# Walking Through a Nanobody Interface on a Bacteroidales Nucleotidyl Transferase Domain Protein

A tryptophan on a helix is the landmark of this site: a broad, greasy, aromatic side chain with charged and polar residues all around it. It belongs to the polymerase nucleotidyl transferase domain-containing protein from Bacteroidales, and the sequence used here may be only one domain of that protein. The binder was a nanobody of 119 residues. Both chains are numbered sequentially from their first residue, so the numbers do not follow an antibody scheme.

Target sequence: MDIHELARQNQQSAWKVLEDTCIIEAWERIGATVHLVGSLRTGLLAKSRDIDIHIYTDRLDVGESFSVIRELAERLPLQEIQYRNLIHTEEECMEWHALYKDREQNTWKFDMIHIRKGSRYDGVVEKVTAAIAERLTPEIRKTILQIKFDVPDGVTIPGIEIYHAVFTGGVRTYKELEEWRKTNQLADSLGWLP

Starting nanobody sequence: EVQLLESGGGLVQPGGSLRLSCAASGRILRIYAMAWFRQAPGKERELVSEIMPLDTKIYADSVKGRFTISRDNSKNTLYLQMNSLKPEDTAVYYCNAGLMLDDKPKSYWGQGTLVTVSS

Co-folded model of the target and the binder:
Amino acid sequence: MDIHELARQNQQSAWKVLEDTCIIEAWERIGATVHLVGSLRTGLLAKSRDIDIHIYTDRLDVGESFSVIRELAERLPLQEIQYRNLIHTEEECMEWHALYKDREQNTWKFDMIHIRKGSRYDGVVEKVTAAIAERLTPEIRKTILQIKFDVPDGVTIPGIEIYHAVFTGGVRTYKELEEWRKTNQLADSLGWLP
Amino acid sequence: EVQLLESGGGLVQPGGSLRLSCAASGRILRIYAMAWFRQAPGKERELVSEIMPLDTKIYADSVKGRFTISRDNSKNTLYLQMNSLKPEDTAVYYCNAGLMLDDKPKSYWGQGTLVTVSS
Repeated sequence: MDIHELARQNQQSAWKVLEDTCIIEAWERIGATVHLVGSLRTGLLAKSRDIDIHIYTDRLDVGESFSVIRELAERLPLQEIQYRNLIHTEEECMEWHALYKDREQNTWKFDMIHIRKGSRYDGVVEKVTAAIAERLTPEIRKTILQIKFDVPDGVTIPGIEIYHAVFTGGVRTYKELEEWRKTNQLADSLGWLP
Repeated sequence: EVQLLESGGGLVQPGGSLRLSCAASGRILRIYAMAWFRQAPGKERELVSEIMPLDTKIYADSVKGRFTISRDNSKNTLYLQMNSLKPEDTAVYYCNAGLMLDDKPKSYWGQGTLVTVSS
């Protein structure tokens, strides 16, 4: 089975998981604006089972954020939940990382970042996501997916680094990505505006 | 069983326009992605355009600016508006849909519709 079809099947499963869990709706019930971001939003999710969500409210209330997570934990088979309080940092957010077991017994990671509207990073990832989507073609998408499938098990390379290498560095294979990374720092990719 | 039925192909002069339709029918719970592929004689089948959730669209460079993909979710129908047609666009066009059936991802293909661009 070709890698485009494998990635497409994983993306279809991810969308169904997102819909079945009603996680977006749970956050919307407290008045939040919710954005899907990352590789699922752009159609660049390859083999990982990661769903990335940014949640925006005017104020960051710890109790309110916990109330959403409590509802999810009571309703869904969440195996793990990790909480990180960054309210009093430059990021002005709370991070929630949850491991969800679907009906097929696959484990999905939900990364839910609860962010204050108007904070330093409000809308930044969304703009990068949109710029990447605007520049995609079937050939570039196939190249990115192939690179992601060729990343060895146990190696973690952030998607944004791969996108930066492909769009700016002309990288087309995993081998070329390895060479790119020897002379290009991750920080340059994290600040990259596509 | 899910079926995809393409329509709208035909013979057209260079510079002309055609609108392709693909209607999905059968026991369908949810369609997540729909796409148009084409295969010219002697060539490999290629992705022309795809529409994904949240109206995320992708186009082959050869058709960008000339073709527009859209769908009507209430009718489970995919469209391809093809303008400024060139002889190089001559191919059999295939509809493809990615959906979930019984909690399993499935992919379905139509039988194809011929587009001929010729004077």

The structures and outcomes below were all computed by a prediction model, not measured, and real binding may differ.

The tryptophan is the target's W15. In the starting model, the binder's Y32, P53 and L54 lay against it. To one side, the binder's I58 covered a patch made of the target's L136, T137, P138 and R141. Charge pairs surrounded these greasy contacts: the binder's E50 with the target's R8 and R141, its R30 with E19, and its D103 with K16 and R103. The starting nanobody was the first baseline. Each mutant was compared with the current baseline and took its place only if predicted to be better.

1. The first mutant carried A35K in CDR1 and L99F in CDR3. With both replacements installed, the binder was predicted to prove a far inferior binder, and the baseline stayed. A35 had made no steady contact with the target, while the backbone of L99 had hydrogen-bonded to the target's Q12. The model found no dependable placement for the mutant, so its new contacts cannot be read. One possible reason is that lysine put a long, charged chain where a small one had been, but the two replacements were not separated.

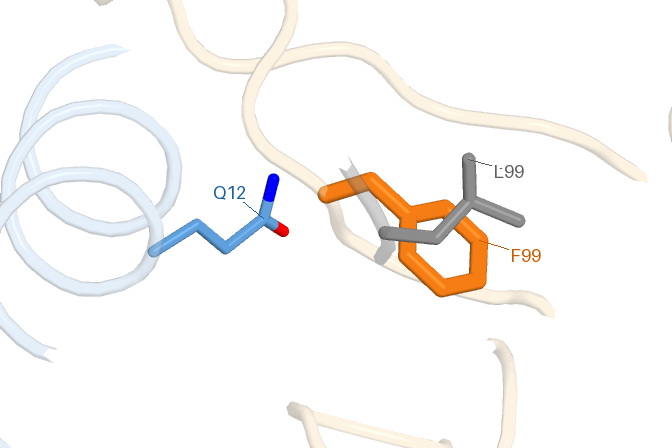
Close-up of L99F near the target's Q12, with the old side chain in gray, the new one in orange and the target in blue. Dashes in these pictures mark polar contacts in a single prediction; the text counts only contacts that most of the models share.

2. Next came T56E in CDR2 with M100Q in CDR3. Relative to the baseline, the pair was predicted to make the interaction with the target much weaker, so neither was kept. T56 had hydrogen-bonded to the target's R41, and M100 had lain against Q12, S13 and K16. Again the predicted pose was not reliable. A negative charge near R41 looks reasonable on paper, so the old contacts do not explain the result. Glutamine's more polar side chain may have been a poorer cover for the surface under M100, though that is only an inference.

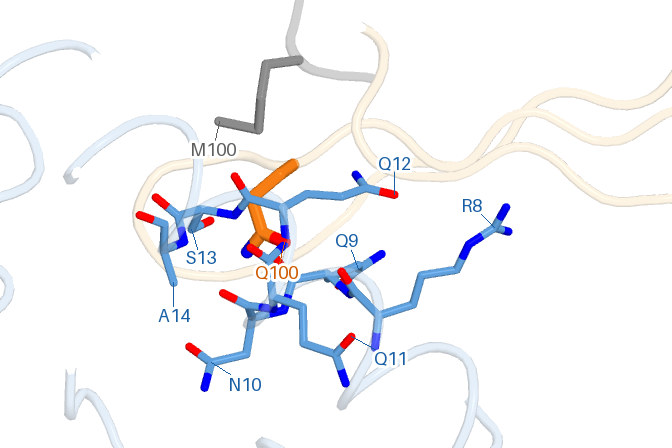
Close-up of M100Q with the target's helix residues around Q12 and S13.

3. This mutant had one replacement, P105I in CDR3. Predicted affinity for the target, with the baseline as reference, decreased greatly, and P105 was retained. The proline had rested on the target's Q9. Isoleucine is also nonpolar, so a loss of greasy character cannot be the explanation. The model gave no trustworthy arrangement for the mutant, and the contacts leave the size of the drop unexplained.

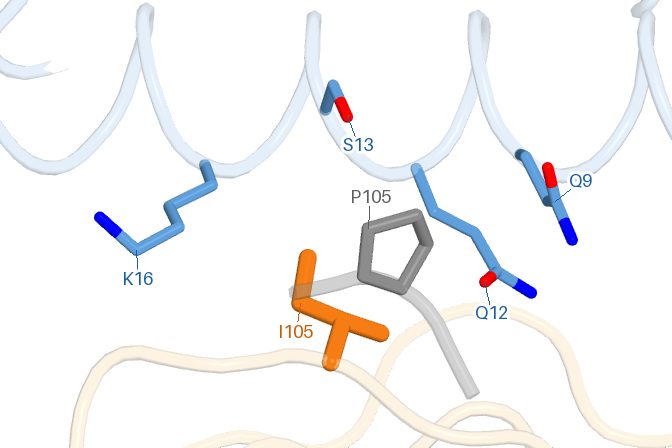
Close-up of P105I with the target's Q9, Q12, S13 and K16.

4. Three replacements came together here: I58Y and Y59I in CDR2, and S107Y in CDR3. The mutant was predicted to come out far behind the baseline, which was left unchanged. I58 had covered L136, T137, P138 and R141, Y59 had brushed the same patch, and S107 had lightly touched E5 and R8. No settled pose emerged. Tyrosine is larger and more polar than isoleucine, so it may have suited the L136 and P138 patch less well, but S107Y also added bulk elsewhere and the effects cannot be divided.

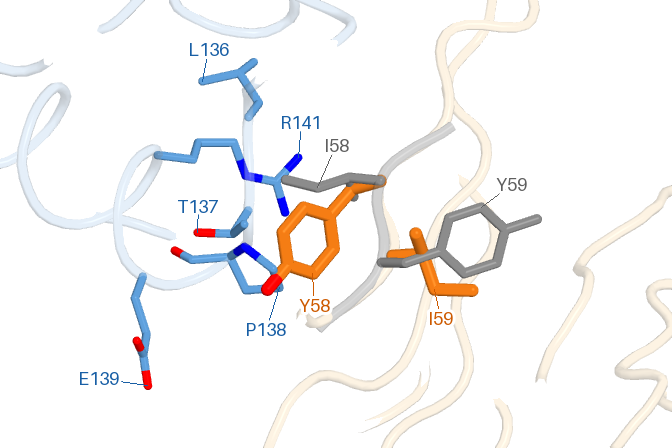
Close-up of I58Y and Y59I with the target's L136, T137, P138, E139 and R141.

5. M52A in CDR2 was tested alone. With it installed, the nanobody was predicted to be a far inferior binder, and M52 stayed in the baseline. The methionine had made only light contact with the target's T42, G43 and R141. Alanine is much smaller and probably left some of that space empty. Such slight contacts do not account for so large a predicted loss, however, and the mutant's own pose was too uncertain to help.

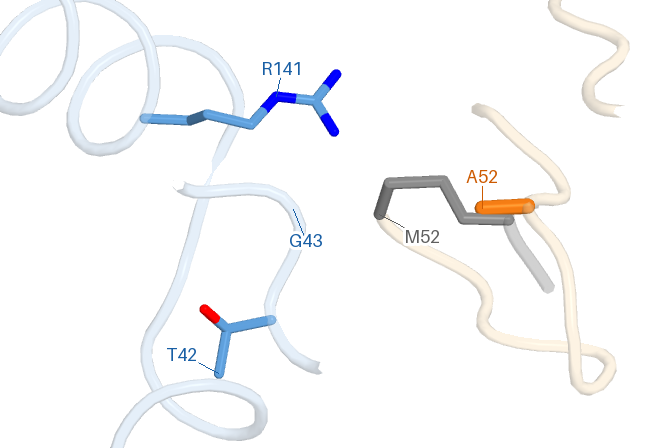
Close-up of M52A with the target's T42, G43 and R141.

6. In CDR3, N96E was paired with D103Y. Relative to the baseline, these replacements were predicted to make the interaction with the target much weaker, and the baseline stood. N96 had hydrogen-bonded to the target's R8. D103 had formed salt bridges with K16 and R103, although it also sat near the like charges of D20 and E104. The mutant had no reliable modelled contacts. Neutral tyrosine could not replace the charge pairs of D103, which may have contributed, but the part played by N96E remains unknown.

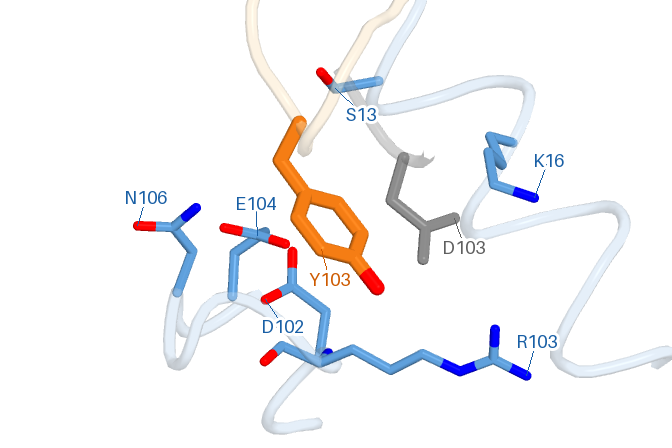
Close-up of D103Y with nearby target residues, including K16, R103 and E104.

7. This mutant combined M52P and T56I in CDR2 with S107N in CDR3. Predicted affinity, with the baseline as reference, decreased, and none of the three was adopted. P52 made no steady contact. I56 gave up the hydrogen bond to the target's R41 but lay against R41 and A133. N107 touched E5, R8, Q9 and Q12 only lightly. New backbone hydrogen bonds ran from the binder's A33 to R8 and from its K106 to Q12. Elsewhere, I58 lost its packing on L136 and A60 lost its packing on P138; that loss of greasy contact may have outweighed the gains.

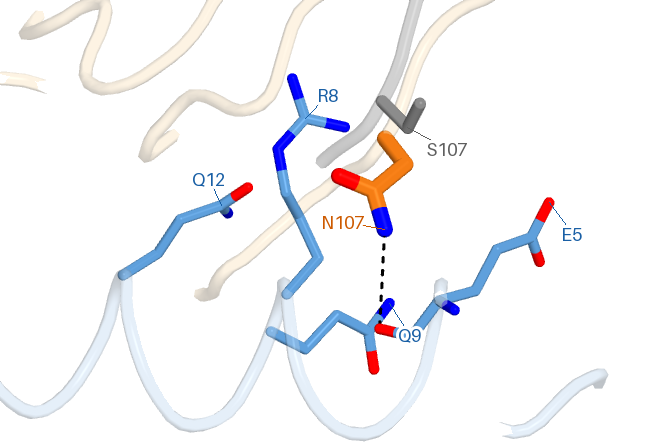
Close-up of S107N with the target's E5, R8, Q9 and Q12.

8. A single CDR3 replacement followed, N96D. It was predicted to come out ahead of the baseline and became part of the new one. N96 had offered the target's R8 a hydrogen bond; D96 formed a salt bridge with it. The binder's S107 also gained a hydrogen bond to E5, while D103 lost its packing on K16. The likely reason for the improvement is simple: a negative side chain matches a positive arginine better than a neutral one does. Because nothing else was changed, the predicted gain belongs to this replacement.

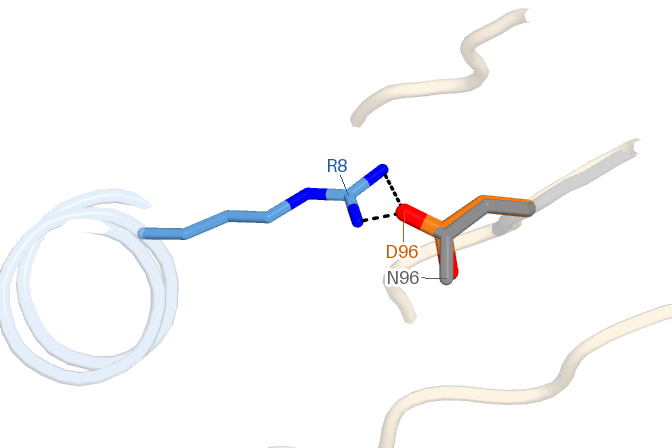
Close-up of N96D with the target's R8.

9. Two replacements were then made on the N96D baseline: L29S in CDR1 and M100R in CDR3. With both installed, the nanobody was predicted to be a superior binder, and both were carried forward. Position 29 made no steady contact before or after. R100 formed salt bridges with the target's E19 and D20 and packed along K16, despite the like charge there. E50 gained a hydrogen bond to H4, and P105 shifted its packing from Q9 to K16. In exchange, Y32 lost its packing on K16, and the L99 backbone lost its hydrogen bond to Q12. The new charge pairs probably helped, though L29S was never tested apart from them.

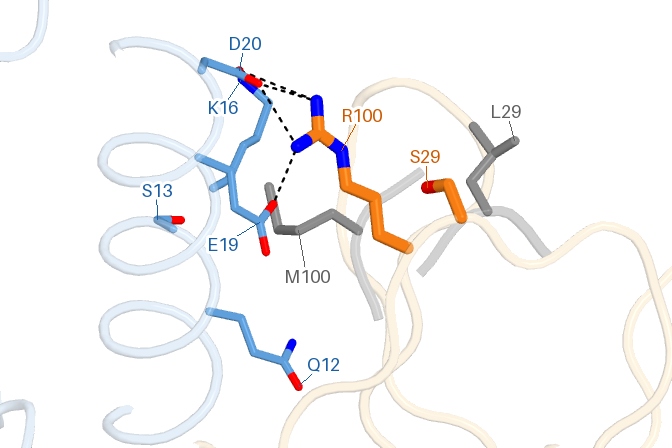
Close-up of M100R and L29S with the target's Q12, S13, K16, E19 and D20.

10. Against this updated baseline, D96Q was joined by G98A, both in CDR3. Relative to the baseline, the mutant was predicted to make the interaction with the target weaker, and it was set aside. Q96 kept a hydrogen bond to the target's R8 but not the salt bridge. A98 packed on R8, which G98 had only grazed. Y32 lost its hydrogen bond to, and packing on, E19, and E50 lost its hydrogen bond to H4. Losing the negative charge opposite R8 is a plausible cause, although G98A was changed as well.

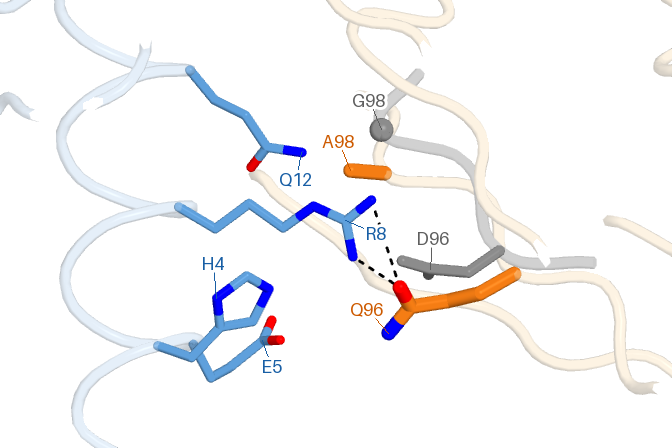
Close-up of D96Q and G98A with the target's H4, E5, R8 and Q12.

11. E50D, in CDR2, was the only replacement in the next mutant. Predicted affinity, with the baseline as reference, decreased, so E50 was kept. E50 had joined R8 and R141 through salt bridges and hydrogen-bonded to H4. D50 kept only the salt bridge with R141. M52 gained packing on T42, while the binder's D61 came near the like charge of E139. Aspartate carries the same charge on a shorter side chain, which probably explains why it held fewer of these partners.

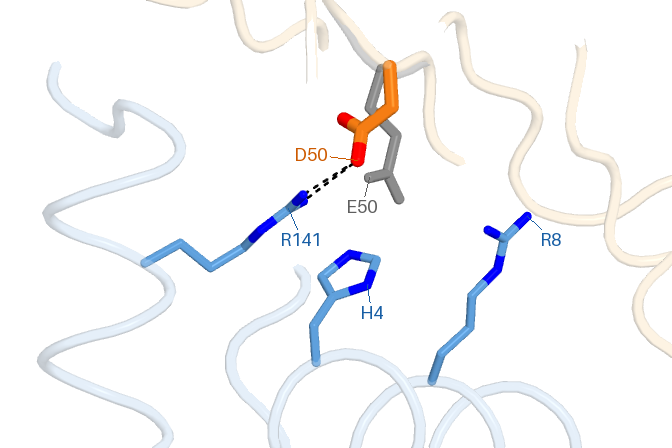
Close-up of E50D with the target's H4, R8 and R141.

12. P53E and L54T changed neighboring CDR2 positions. The mutant was predicted to come out far behind the baseline, and both original residues were retained. E53 still packed on the target's W15. T54 kept W15 and R41 and added a hydrogen bond to the backbone of R41, but lost L36. M52 gained packing on T42 and G43, and D103 gained packing on K16. Y32, however, lost its hydrogen bond to E19 and its packing there, and T56 lost its hydrogen bond to R41. Threonine is smaller and more polar than leucine, so it may have covered the greasy W15 and L36 surface less well.

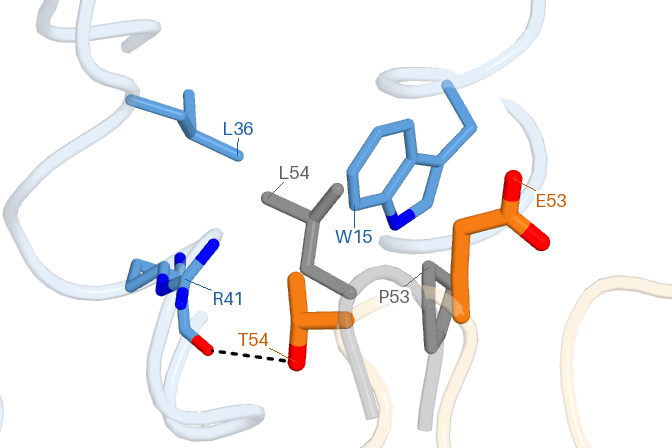
Close-up of L54T and P53E with the target's W15, L36 and R41.

13. L54D in CDR2 was combined with D96N and K104F in CDR3. With all three installed, the nanobody was predicted to be a far inferior binder, and the baseline was unchanged. L54 had packed on W15, L36 and R41, D96 had paired with R8, and K104 had barely met E104. No dependable pose was available for the mutant. A charged aspartate is a poor chemical match for W15 and L36, which may be part of the answer, but this test cannot isolate it.

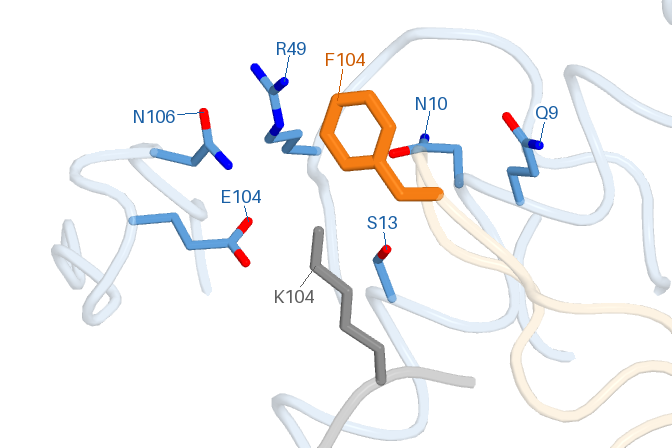
Close-up of K104F with nearby target residues, including Q9, R49 and E104.

14. This mutant joined I58F in CDR2 to D96Q and A97R in CDR3. Relative to the baseline, it was predicted to make the interaction with the target much weaker, and nothing was carried forward. I58 had covered L136, T137, P138 and R141; D96 had held R8 by a salt bridge; and A97 had lightly touched R8. The predicted placement was again unreliable. One likely difficulty was charge: the mutant removed a negative side chain near R8 and introduced a positive one. The contribution of I58F cannot be separated.

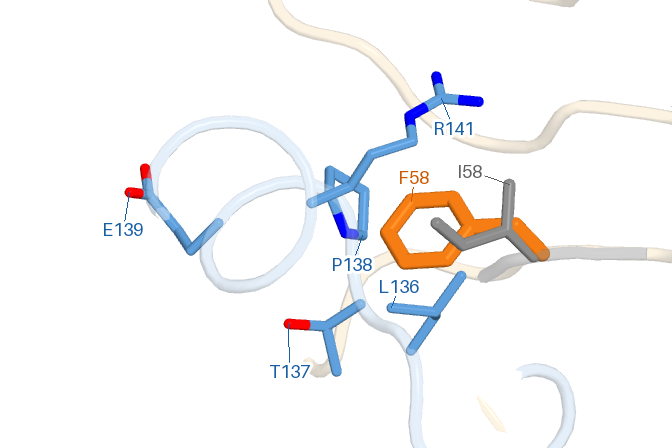
Close-up of I58F with the target's L136, T137, P138, E139 and R141.

15. R30Y, in CDR1, was tested by itself. Predicted affinity, with the baseline as reference, decreased, and the arginine stayed. R30 had packed on the target's E19 and formed a salt bridge with it, whereas Y30 made no steady contact. Y32 also lost its hydrogen bond to and packing on E19, and R100 lost its salt bridge with D20. The binder's K64 gained a hydrogen bond to the backbone of E134. Replacing a positive side chain with a neutral one beside acidic E19 probably explains much of the predicted loss.

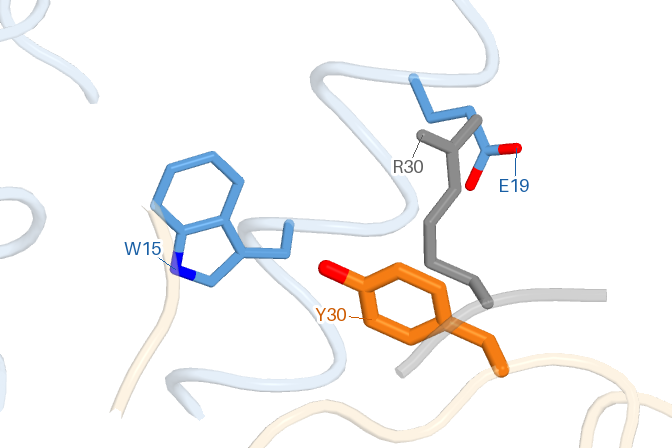
Close-up of R30Y with the target's W15 and E19.

16. D55N in CDR2 came with D96N and R100M in CDR3. The mutant was predicted to come out about level with the baseline, so it did not replace it. Position 55 made no steady contact in either version. N96 exchanged a salt bridge with R8 for a hydrogen bond, and M100 gave up the pairs with E19 and D20 to pack on Q12, S13 and K16. Y32 regained packing on K16, the L99 backbone its hydrogen bond to Q12, and P105 its packing on Q9. R30 lost its packing on E19, E50 lost its hydrogen bond to H4, and D103 was no longer close to D20's like charge. The regained contacts may have offset the lost charge pairs.

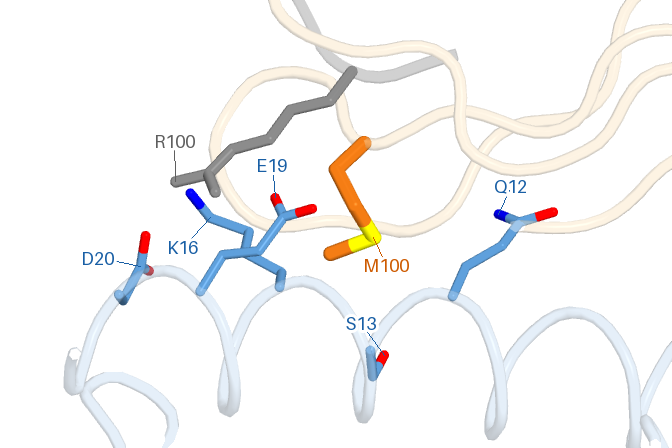
Close-up of R100M with the target's Q12, S13, K16, E19 and D20.

17. A97W and R100D were both CDR3 replacements. With them installed, the nanobody was predicted to be an inferior binder, and the baseline held. Despite its size, W97 touched the target's R8 no more than lightly. D100 formed a salt bridge with K16 but gave up those with E19 and D20. R30 paired with D20 while coming near the like charge of K16, and M52 packed on T42. Y32 lost its contacts with E19, and E50 its hydrogen bond to H4. A negative residue at 100 could not pair with the acidic E19 and D20, a probable weakness, though A97W may also have mattered.

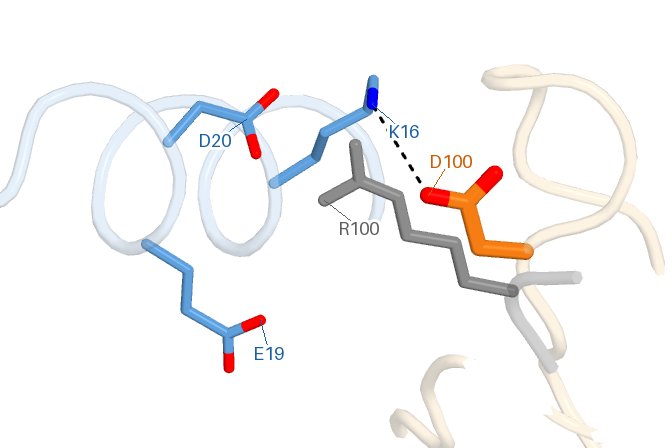
Close-up of R100D with the target's K16, E19 and D20.

18. The last mutant contained A33F in CDR1 and P105L and K106L in CDR3. Relative to the baseline, the three together were predicted to make the interaction with the target stronger, and all were adopted. A33 had only brushed R8; F33 packed on R8, Q11, Q12 and W15. L105 kept the packing on Q12 and K16 and added S13, while position 106 still barely met Q12. R30 lost its packing on E19, and D103 its salt bridge with K16. The large aromatic ring at 33 probably helped by covering more of the helix, but the three replacements were not tested separately.

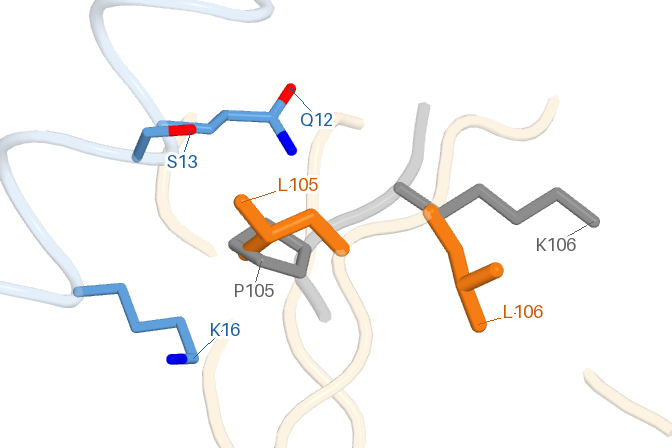
Close-up of P105L and K106L with the target's Q12, S13 and K16.

This last mutant was the overall best, predicted to be far better than the starting nanobody. It carried L29S, A33F, N96D, M100R, P105L and K106L.

Final nanobody sequence: EVQLLESGGGLVQPGGSLRLSCAASGRISRIYFMAWFRQAPGKERELVSEIMPLDTKIYADSVKGRFTISRDNSKNTLYLQMNSLKPEDTAVYYCDAGLRLDDKLLSYWGQGTLVTVSS

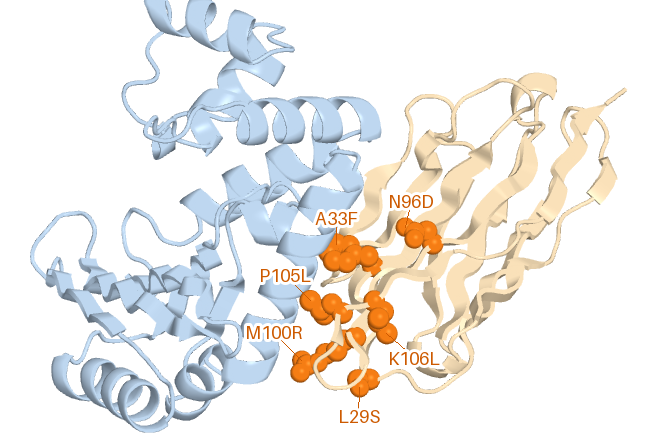
The whole final complex, with the target in pale blue, the binder in pale orange and the side chains that differ from the start shown as orange spheres.

What the predictions favor on this target is a greasy center ringed by matched charges. Around W15, they favor nonpolar side chains at binder positions 53 and 54: both mutants that put a polar or charged residue at 54 were predicted to be far worse, though always alongside other replacements. Phenylalanine at 33 appears to extend this cover along the helix. Isoleucine at 58 suits the patch around L136 and P138. Tyrosine and phenylalanine there appeared only in much weaker predicted combinations, so neither has been judged alone.

The charged positions call for more exact matches. Opposite R8, aspartate at 96 has the clearest support, since N96D was predicted to help by itself. Glutamate at 50 reaches R8, R141 and H4, and the shorter aspartate was predicted to be worse. Near E19 and D20, arginine at 100 fits well, but methionine remained competitive in one combination, so a long side chain that can pack on K16 may matter as well as charge. Arginine at 30 was favored over tyrosine when tested, although its contact with E19 is not prominent in the final model.

Some positions resist simple rules. M52 touches the target only lightly, yet alanine there was predicted to be far worse. At 105, isoleucine alone was predicted to fail badly, while leucine belonged to the winning combination, so being nonpolar is not enough. The safest things to avoid are polar or charged residues over W15 and L36, added positive charge beside R8, and negative charge facing E19 and D20. Each of these remains a computed expectation until binding is measured.